Designing a minibinder against CheD

The binder covers a broad surface made mostly of loops, edged by strands and short helical stretches, where aromatic and aliphatic side chains lie among polar ones. This surface belongs to CheD, a probable chemoreceptor glutamine deamidase from Bacillota. Every structure and binding outcome here is computed rather than measured.

The target sequence is: MSQSIVIGISDYRFAKAPEVLVTYALGSCVGVCLYDKVTKVGGLSHIMLPDSTNFSNKDINRKKFADTAIVDLVQDMKKLGVGNNRLVAKIAGGAQMFEVQAGSKLGAIGERNIICVKQVLSQLRIPIIAEDTGLNFGRTQYFDLATGIMKIQSLNRRIEEF

The starting binder, with 63 residues and two helices, is: NMTKEEELKELDKYYRKRLKLAREEAKRLRKENGLSDEKYEEVRKLKIKAAETTYEDIKEYYL

A model of the two together, with the target as the first chain:
């Protein structure tokens, strides 16, 4: 992968084939890949937090939250001719990286991100056709727009294709 | 049920582990993917930034 578009934390990007999108450092965050196989337009959103409700003031970073970033990414992808009913999703991340004390809110962060991402995608009627979420390790997520294949690279595990 | 002070102490431990893992993961990616020095530094900085941002986001959103 010598030519990749890197998506930073709390950010998203979209492009056409033959680009490859990559995001590093998925821990409790969820990486959301969206794809239209007809146009071969795709996007990748690095979601840090679930919904923006607790921060419904005027100065939120919309790219950080599932409920705003995914919606915005879909709207941006439409600019490249994406069909609304053709989008599919592949998601990864949402891990609990370390053991924490029982009762700590830190133990549910990844799970809450996964739940909210799934709720938003369901509301948008975008089916999730591949998922590599939860567990206890960090992930690097690659999304190849020529093939629609998501690759996940993790410590102590072979690269998985979805 | 933990107090805010107890959660902040737990968050500090989590952050320190996250930073150590970020450096380890960057070194592993450098080796496995054959990263240039420039790309390695980019990945390392991104992983460290992710640990820092996660700390602040958790504190603000959950605590």
């Amino acid at each position: 992968m010598s030519q990749s578009i890197v998506i930073g934390i709390s950010d998203y990007r979209f492009a056409k084939a033959p680009e490859v999108l990559v995001t590093y450092a998925l821990g409790s965050c969820v990486g959301v890949c969206l794809y239209d196989k007809v146009t071969k337009v795709g996007g990748l959103s690095h979601i840090m937090l679930p919904d923006s409700t607790n921060f419904s003031n005027k100065d939120i970073n919309r790219k950080k939250f599932a409920d705003t970033a995914i919606v915005d990414l879909v709207q941006d992808m439409k600019k490249l001719g994406v069909g609304n009913n053709r989008l599919v999703a592949k998601i990864a991340g949402g891990a609990q990286m370390f053991e924490v004390q029982a009762g700590s809110k830190l133990g549910a962060i990844g799970e809450r991100n996964i739940i909210c991402v799934k709720q938003v995608l369901s509301q948008l009627r975008i089916p999730i056709i591949a998922e590599d979420t939860g567990l206890n390790f960090g992930r690097t997520q690659y999304f190849d727009l020529a093939t629609g294949i998501m690759k996940i690279q993790s410590l102590n595990r072979r690269i998985e294709e979805f | 049920n933990m107090t805010k002070e107890e959660e902040l102490k737990e968050l500090d431990k989590y952050y320190r582990k996250r930073l150590k893992l970020a450096r380890e993961e960057a070194k592993r990616l450098r080796k496995e993917n054959g990263l240039s020095d420039e790309k390695y530094e980019e990945v390392r900085k991104l992983k460290i930034k992710a640990a820092e941002t996660t700390y602040e986001d958790i504190k603000e959103y959950y605590l």

Each variant makes replacements in the current lead, initially this starting binder, and is compared with it. Replacements carry forward only if the variant comes out ahead.

What happens when binder Tyr14 and Val43 both become Trp? Prediction: a large loss. Trp14 still lies against target Phe98, but Trp43 hardly reaches target Tyr24, and binder Glu10 lets go of target Gln101 and Leu106. The bulky rings may disturb how the helices sit.

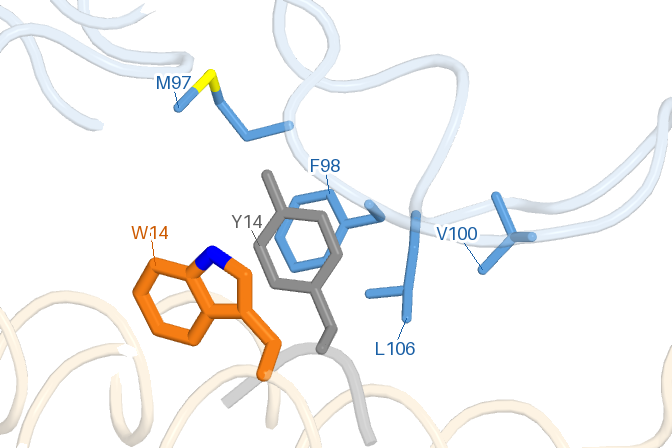
Tyr14 to Trp near target Phe98 and Leu106, with the old side chain gray, the new one orange and target residues blue. These views use one predicted model apiece and draw its polar contacts as dashes; the discussion ignores those that don't recur across predictions.

How does the binder fare with Glu25 to Ser, Asn33 to Asp and Tyr61 to Arg? Prediction: it comes out far behind, with no reliable bound arrangement. In the lead, Asn33 hydrogen-bonds to target Tyr142 and Gln153, Glu25 touches target Leu155, and Tyr61 nestles among target Leu49, Pro50, Phe55 and Phe65. Charged arginine probably suits that oily patch poorly, though any of the three could contribute.

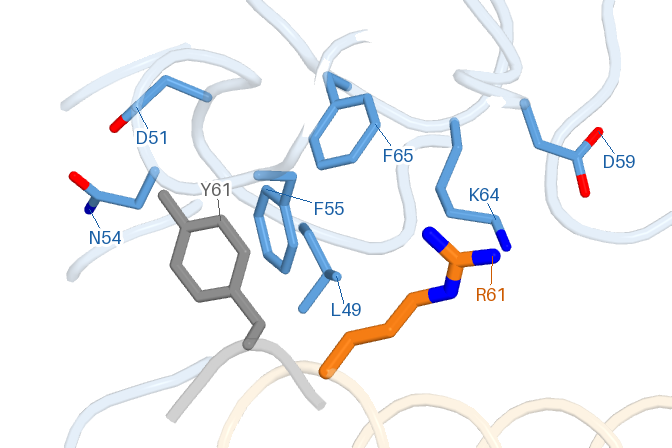
Tyr61 to Arg near target Leu49, Phe55 and Phe65.

What about Tyr14 to His, Glu32 to Gln and Glu60 to Asp? Prediction: essentially no change. His14 keeps a ring against target Phe98, and Gln32 preserves the hydrogen bond to target Gln153, which seems not to need a charge. The shorter Asp60 only grazes target Phe55, at no apparent cost.

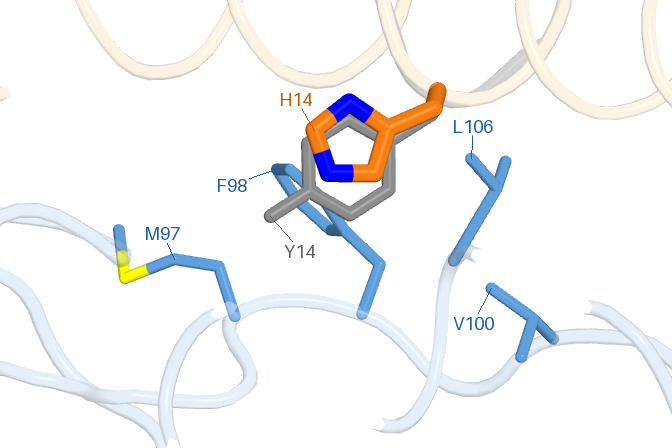
Tyr14 to His near target Phe98 and Val100.

What follows from Leu11 to Ile, Tyr14 to Lys and Glu42 to Gln? Prediction: the modelled interaction gets weaker. Ile11 still meets target Leu106, Lys14 touches target Phe98 and Val100, and position 42 remains peripheral. However, binder Glu10 loses target Val100, Leu106 and its hydrogen bond to the Gln101 backbone, suggesting a looser grip on this loop.

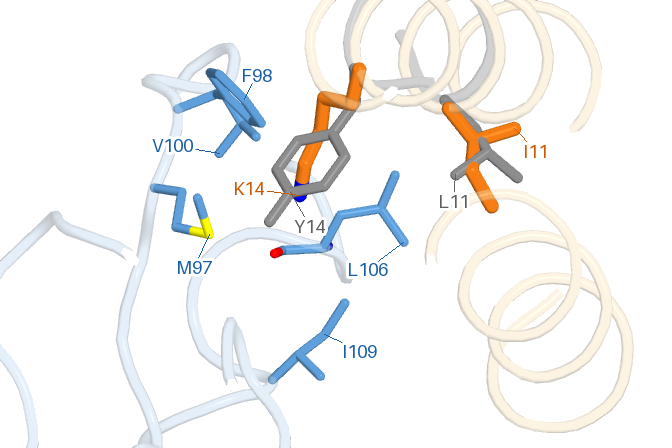
Tyr14 to Lys and Leu11 to Ile near target Phe98, Val100 and Leu106.

Suppose Asn33 goes to Phe, Glu60 to Leu and Tyr61 to Gln? Prediction: the effect is strongly negative, and no dependable complex emerges. Phenylalanine cannot make the side-chain hydrogen bonds of Asn33, and glutamine lacks the broad ring of Tyr61. Leu60 evidently cannot compensate, although it is nonpolar like neighbouring target Phe55.

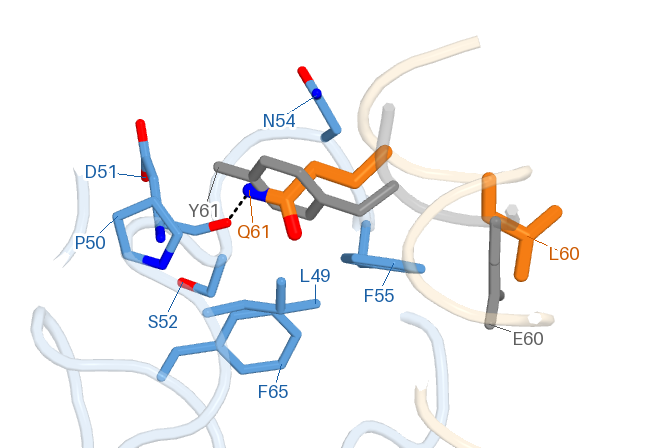
Tyr61 to Gln and Glu60 to Leu near target Pro50, Phe55 and Phe65.

Where do Glu7 to Gln and Tyr61 to Leu leave the design? Prediction: far behind the current lead. Leu61 retains only target Phe55, giving up Leu49, Pro50, Phe65 and a hydrogen bond to the Asp51 backbone. Gln7 keeps its bond to the target Lys105 backbone but loses Ser104. Being hydrophobic may not suffice at position 61, where a ring reaches more partners.

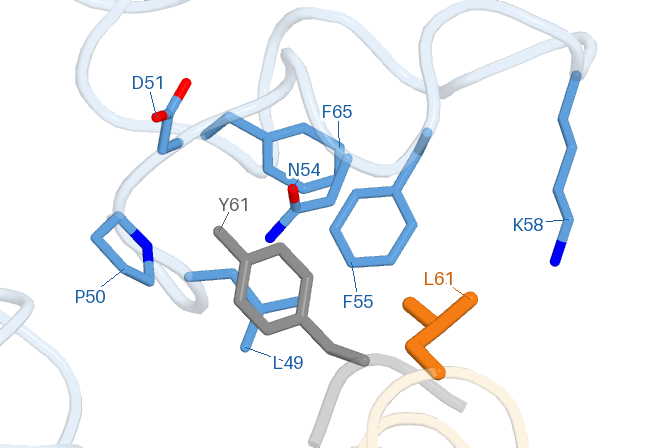
Tyr61 to Leu near target Leu49, Phe55 and Phe65.

What do Asn1 to Ser and Arg18 to His do? Prediction: a gain, and this variant becomes the current lead. Position 1 has no lasting target contact either way. Arg18 touched target Phe98, while His18 touches both Phe98 and Met97. A compact, mostly neutral ring plausibly suits these nonpolar neighbours, although the replacements are not tested separately.

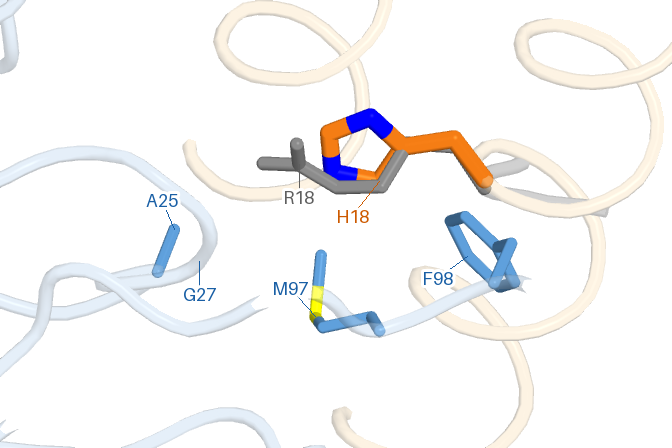
Arg18 to His near target Met97 and Phe98.

What is the effect of Val43 to Leu and Ile58 to Leu? Prediction: the variant is expected to be a weaker binder. Leu43 keeps target Tyr24, and Leu58 keeps target Leu106 and Ile109. Elsewhere some contacts form, but binder Glu10 and Tyr14 both slip off target Leu106. Altered branching may shift the helices, though the contacts offer no firm explanation.

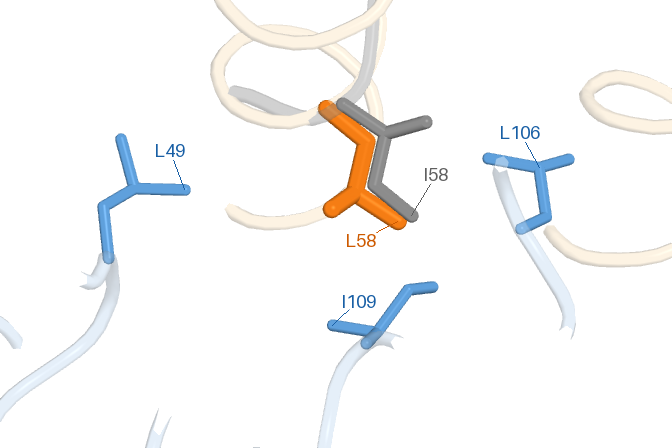
Ile58 to Leu near target Leu49, Leu106 and Ile109.

How do Leu11 to Phe and Lys47 to Arg play out? Prediction: the modelled interaction gets much weaker. The two positions keep their respective target partners, Leu106 and Ala25. Yet binder Leu21 leaves target Met97, and binder Lys49 and Thr53 leave target Ile9, as though the larger side chains prop the surfaces apart.

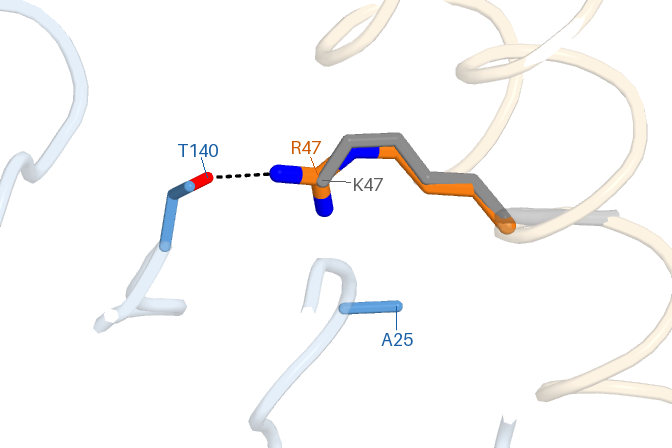
Lys47 to Arg near target Ala25 and Thr140.

What comes of Glu10 to Leu, Leu29 to Phe and Tyr62 to Asp? Prediction: a large loss. Leu10 gives up target Val100 and cannot hydrogen-bond to the Gln101 backbone as glutamate did. Asp62 abandons target Lys105, Ile109 and Arg112 for Asn54. Phe29 adds target Tyr24 and Thr140, apparently too little to offset these changes.

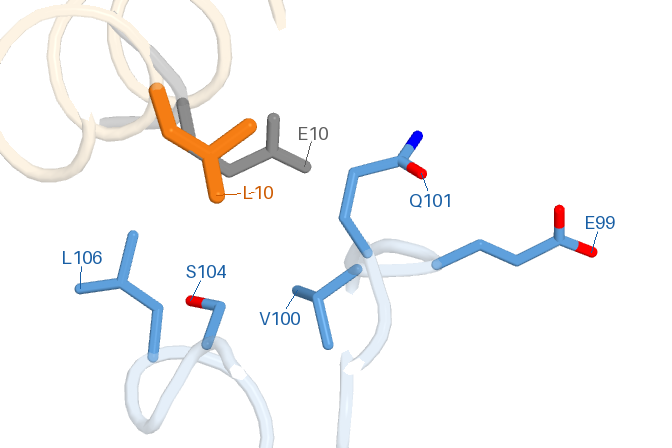
Glu10 to Leu near target Val100, Gln101 and Leu106.

And if Leu11 and Glu25 both become Gln? Prediction: the variant falls far behind, and its placement on the target is uncertain. Leu11 supplied a nonpolar partner for target Leu106, while Glu25 lay against target Leu155. A polar amide beside Leu106 is a plausible cause, but there are no trustworthy new contacts to check.

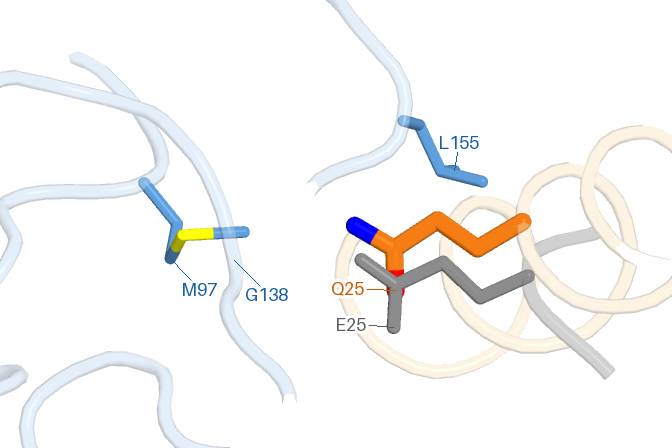
Glu25 to Gln near target Met97 and Leu155.

What results from Lys17 to Asp, Lys47 to His and Glu60 to Asp? Prediction: the effect is positive, and all three enter the current lead. His47 keeps target Ala25 and adds Tyr24, which binder Leu46 now also touches. Asp17 and Asp60 stay against target Phe98 and Phe55 respectively, while binder Glu25 leaves target Leu155. Closer packing around Tyr24 may explain the gain, though no replacement can take sole credit.

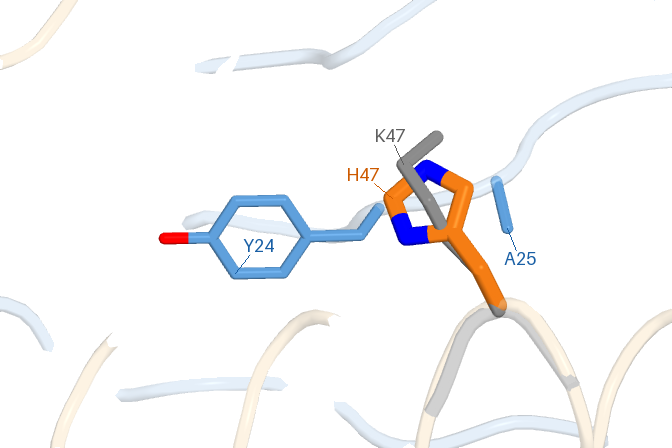
Lys47 to His near target Tyr24 and Ala25.

How does the design respond to Leu29 to Met and Leu46 to Pro? Prediction: it comes out far behind. Pro46 still touches target Tyr24, but Met29 loses target Tyr24 and Gln153, and the hydrogen bonds from binder Glu32 and Asn33 vanish. Proline lacks the backbone NH that a helix needs, so it may distort the second helix and dislodge this end.

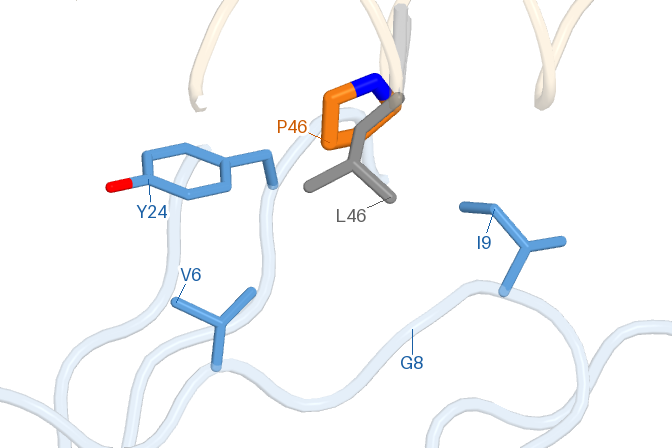
Leu46 to Pro near target Val6, Ile9 and Tyr24.

What about Ala50 to Lys, Asp57 to Tyr and Tyr61 to Met? Prediction: a steep loss, without a credible binding position. Lysine puts a long, charged chain where little Ala50 met target Ile9. Tyrosine cannot reproduce the salt bridge from Asp57 to target Lys64, and methionine removes the ring at 61. Their separate costs are unknown.

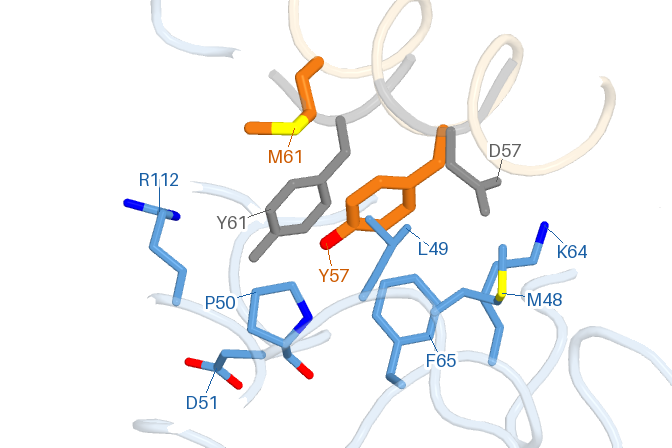
Tyr61 to Met and Asp57 to Tyr near target Leu49, Lys64 and Phe65, with the variant superimposed on the earlier design's pose.

What happens with Asp17 to Glu and Thr54 to Ser? Prediction: the variant is about level with the current lead, which stays. Either acid at 17 rests against target Phe98, and either alcohol at 54 merely brushes target Met48, so these modest changes in size seem to matter little.

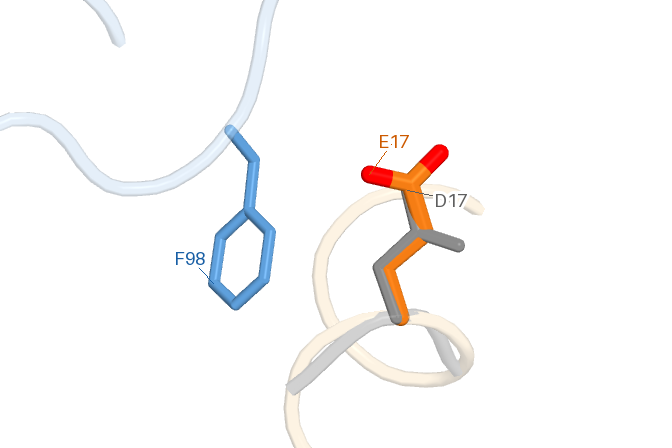
Asp17 to Glu beside target Phe98.

Where do Leu8 to Lys, His47 to Arg and Asp57 to Gln take the binder? Prediction: it is expected to bind much more weakly. Position 8 stays clear of the target. Arg47 trades target Tyr24 and Ala25 for a hydrogen bond to Thr140. Gln57 hydrogen-bonds to target Lys64, but without the charge pairing that probably helped secure this helix.

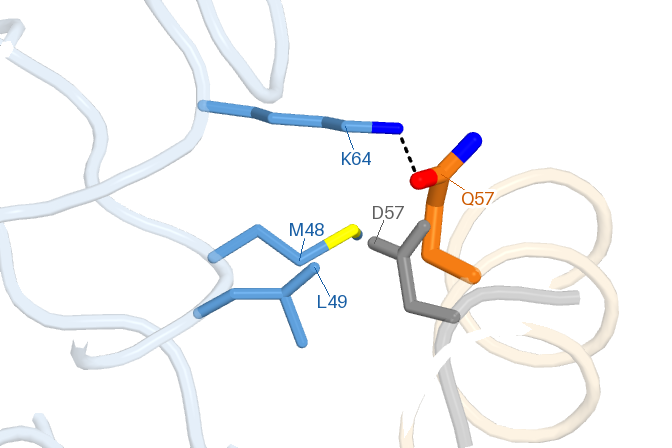
Asp57 to Gln near target Met48, Leu49 and Lys64.

What follows from Leu29 to Phe, Leu46 to Tyr and Asp57 to Tyr? Prediction: the effect is negative. Tyr46 spreads beyond target Tyr24, hydrogen-bonding to Thr23, His46 and the backbones of Ile7 and Ile9. Phe29 adds target Thr140, and Tyr57 bonds to target Ser10. But the salt bridge to target Lys64 disappears, as does the bond from binder Asn33 to target Tyr142. The many new contacts apparently cannot repay those losses.

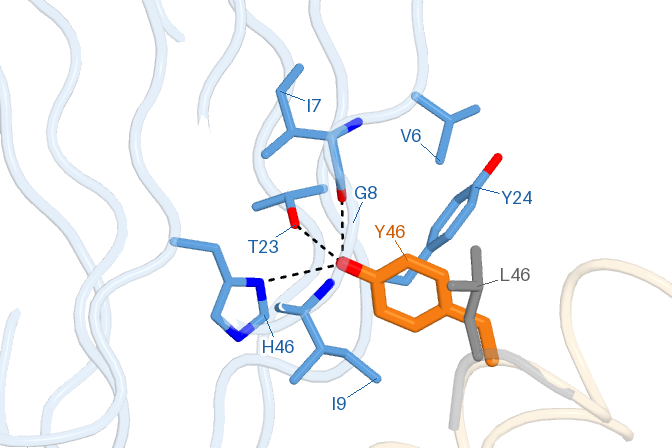
Leu46 to Tyr near target Ile7, Ile9, Thr23, Tyr24 and His46.

What do Met2 to Leu and Tyr62 to Ala bring? Prediction: little difference, so neither is kept. Leu2 adds target Gly103 to Gln101 and Ser104. Ala62 loses target Arg112 and only skims Lys105 and Ile109, while binder Leu63 picks up Lys105. Binder Tyr61 also loses target Pro50 and its bond to Asp51. These contacts seem dispensable, unless the new ones compensate.

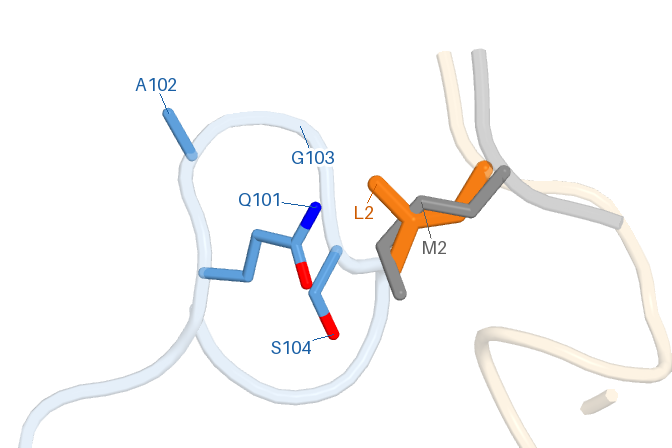
Met2 to Leu near target Gln101, Gly103 and Ser104.

The best design overall carries Asn1 to Ser, Lys17 to Asp, Arg18 to His, Lys47 to His and Glu60 to Asp. It has a confidently modelled interface and is expected to be a stronger binder than the start.

Its sequence is: SMTKEEELKELDKYYRDHLKLAREEAKRLRKENGLSDEKYEEVRKLHIKAAETTYEDIKDYYL

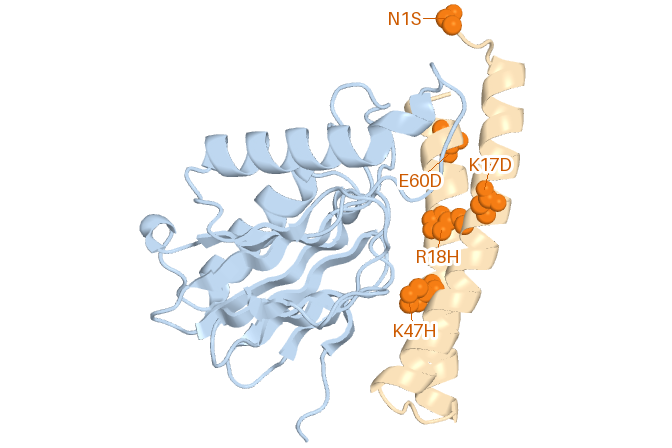
The final complex, with the target pale blue, the binder pale orange and side chains that differ from the start as orange spheres.

Because replacements come in groups, what this target wants is inferred from patterns. The predictions favor nonpolar packing: Tyr61 against target Leu49, Phe55 and Phe65, Leu11 and Ile58 against target Leu106, and a modest ring at 14 beside target Phe98. They also favor compact histidines, at 18 against target Met97 and Phe98 and at 47 against target Tyr24 and Ala25.

Around this packing, the predictions favor Asp57 paired with target Lys64, Glu7 and Glu10 holding the target stretch from Val100 to Leu106, and Glu32 or Gln32 joining Asn33 at target Gln153. Binder positions 2, 17, 54, 60 and 62 appear to allow some variation. The predictions argue against removing the ring at 61 or the charge at 57, placing arginine at 47 or proline within a helix, and adding bulk at the expense of existing polar bonds.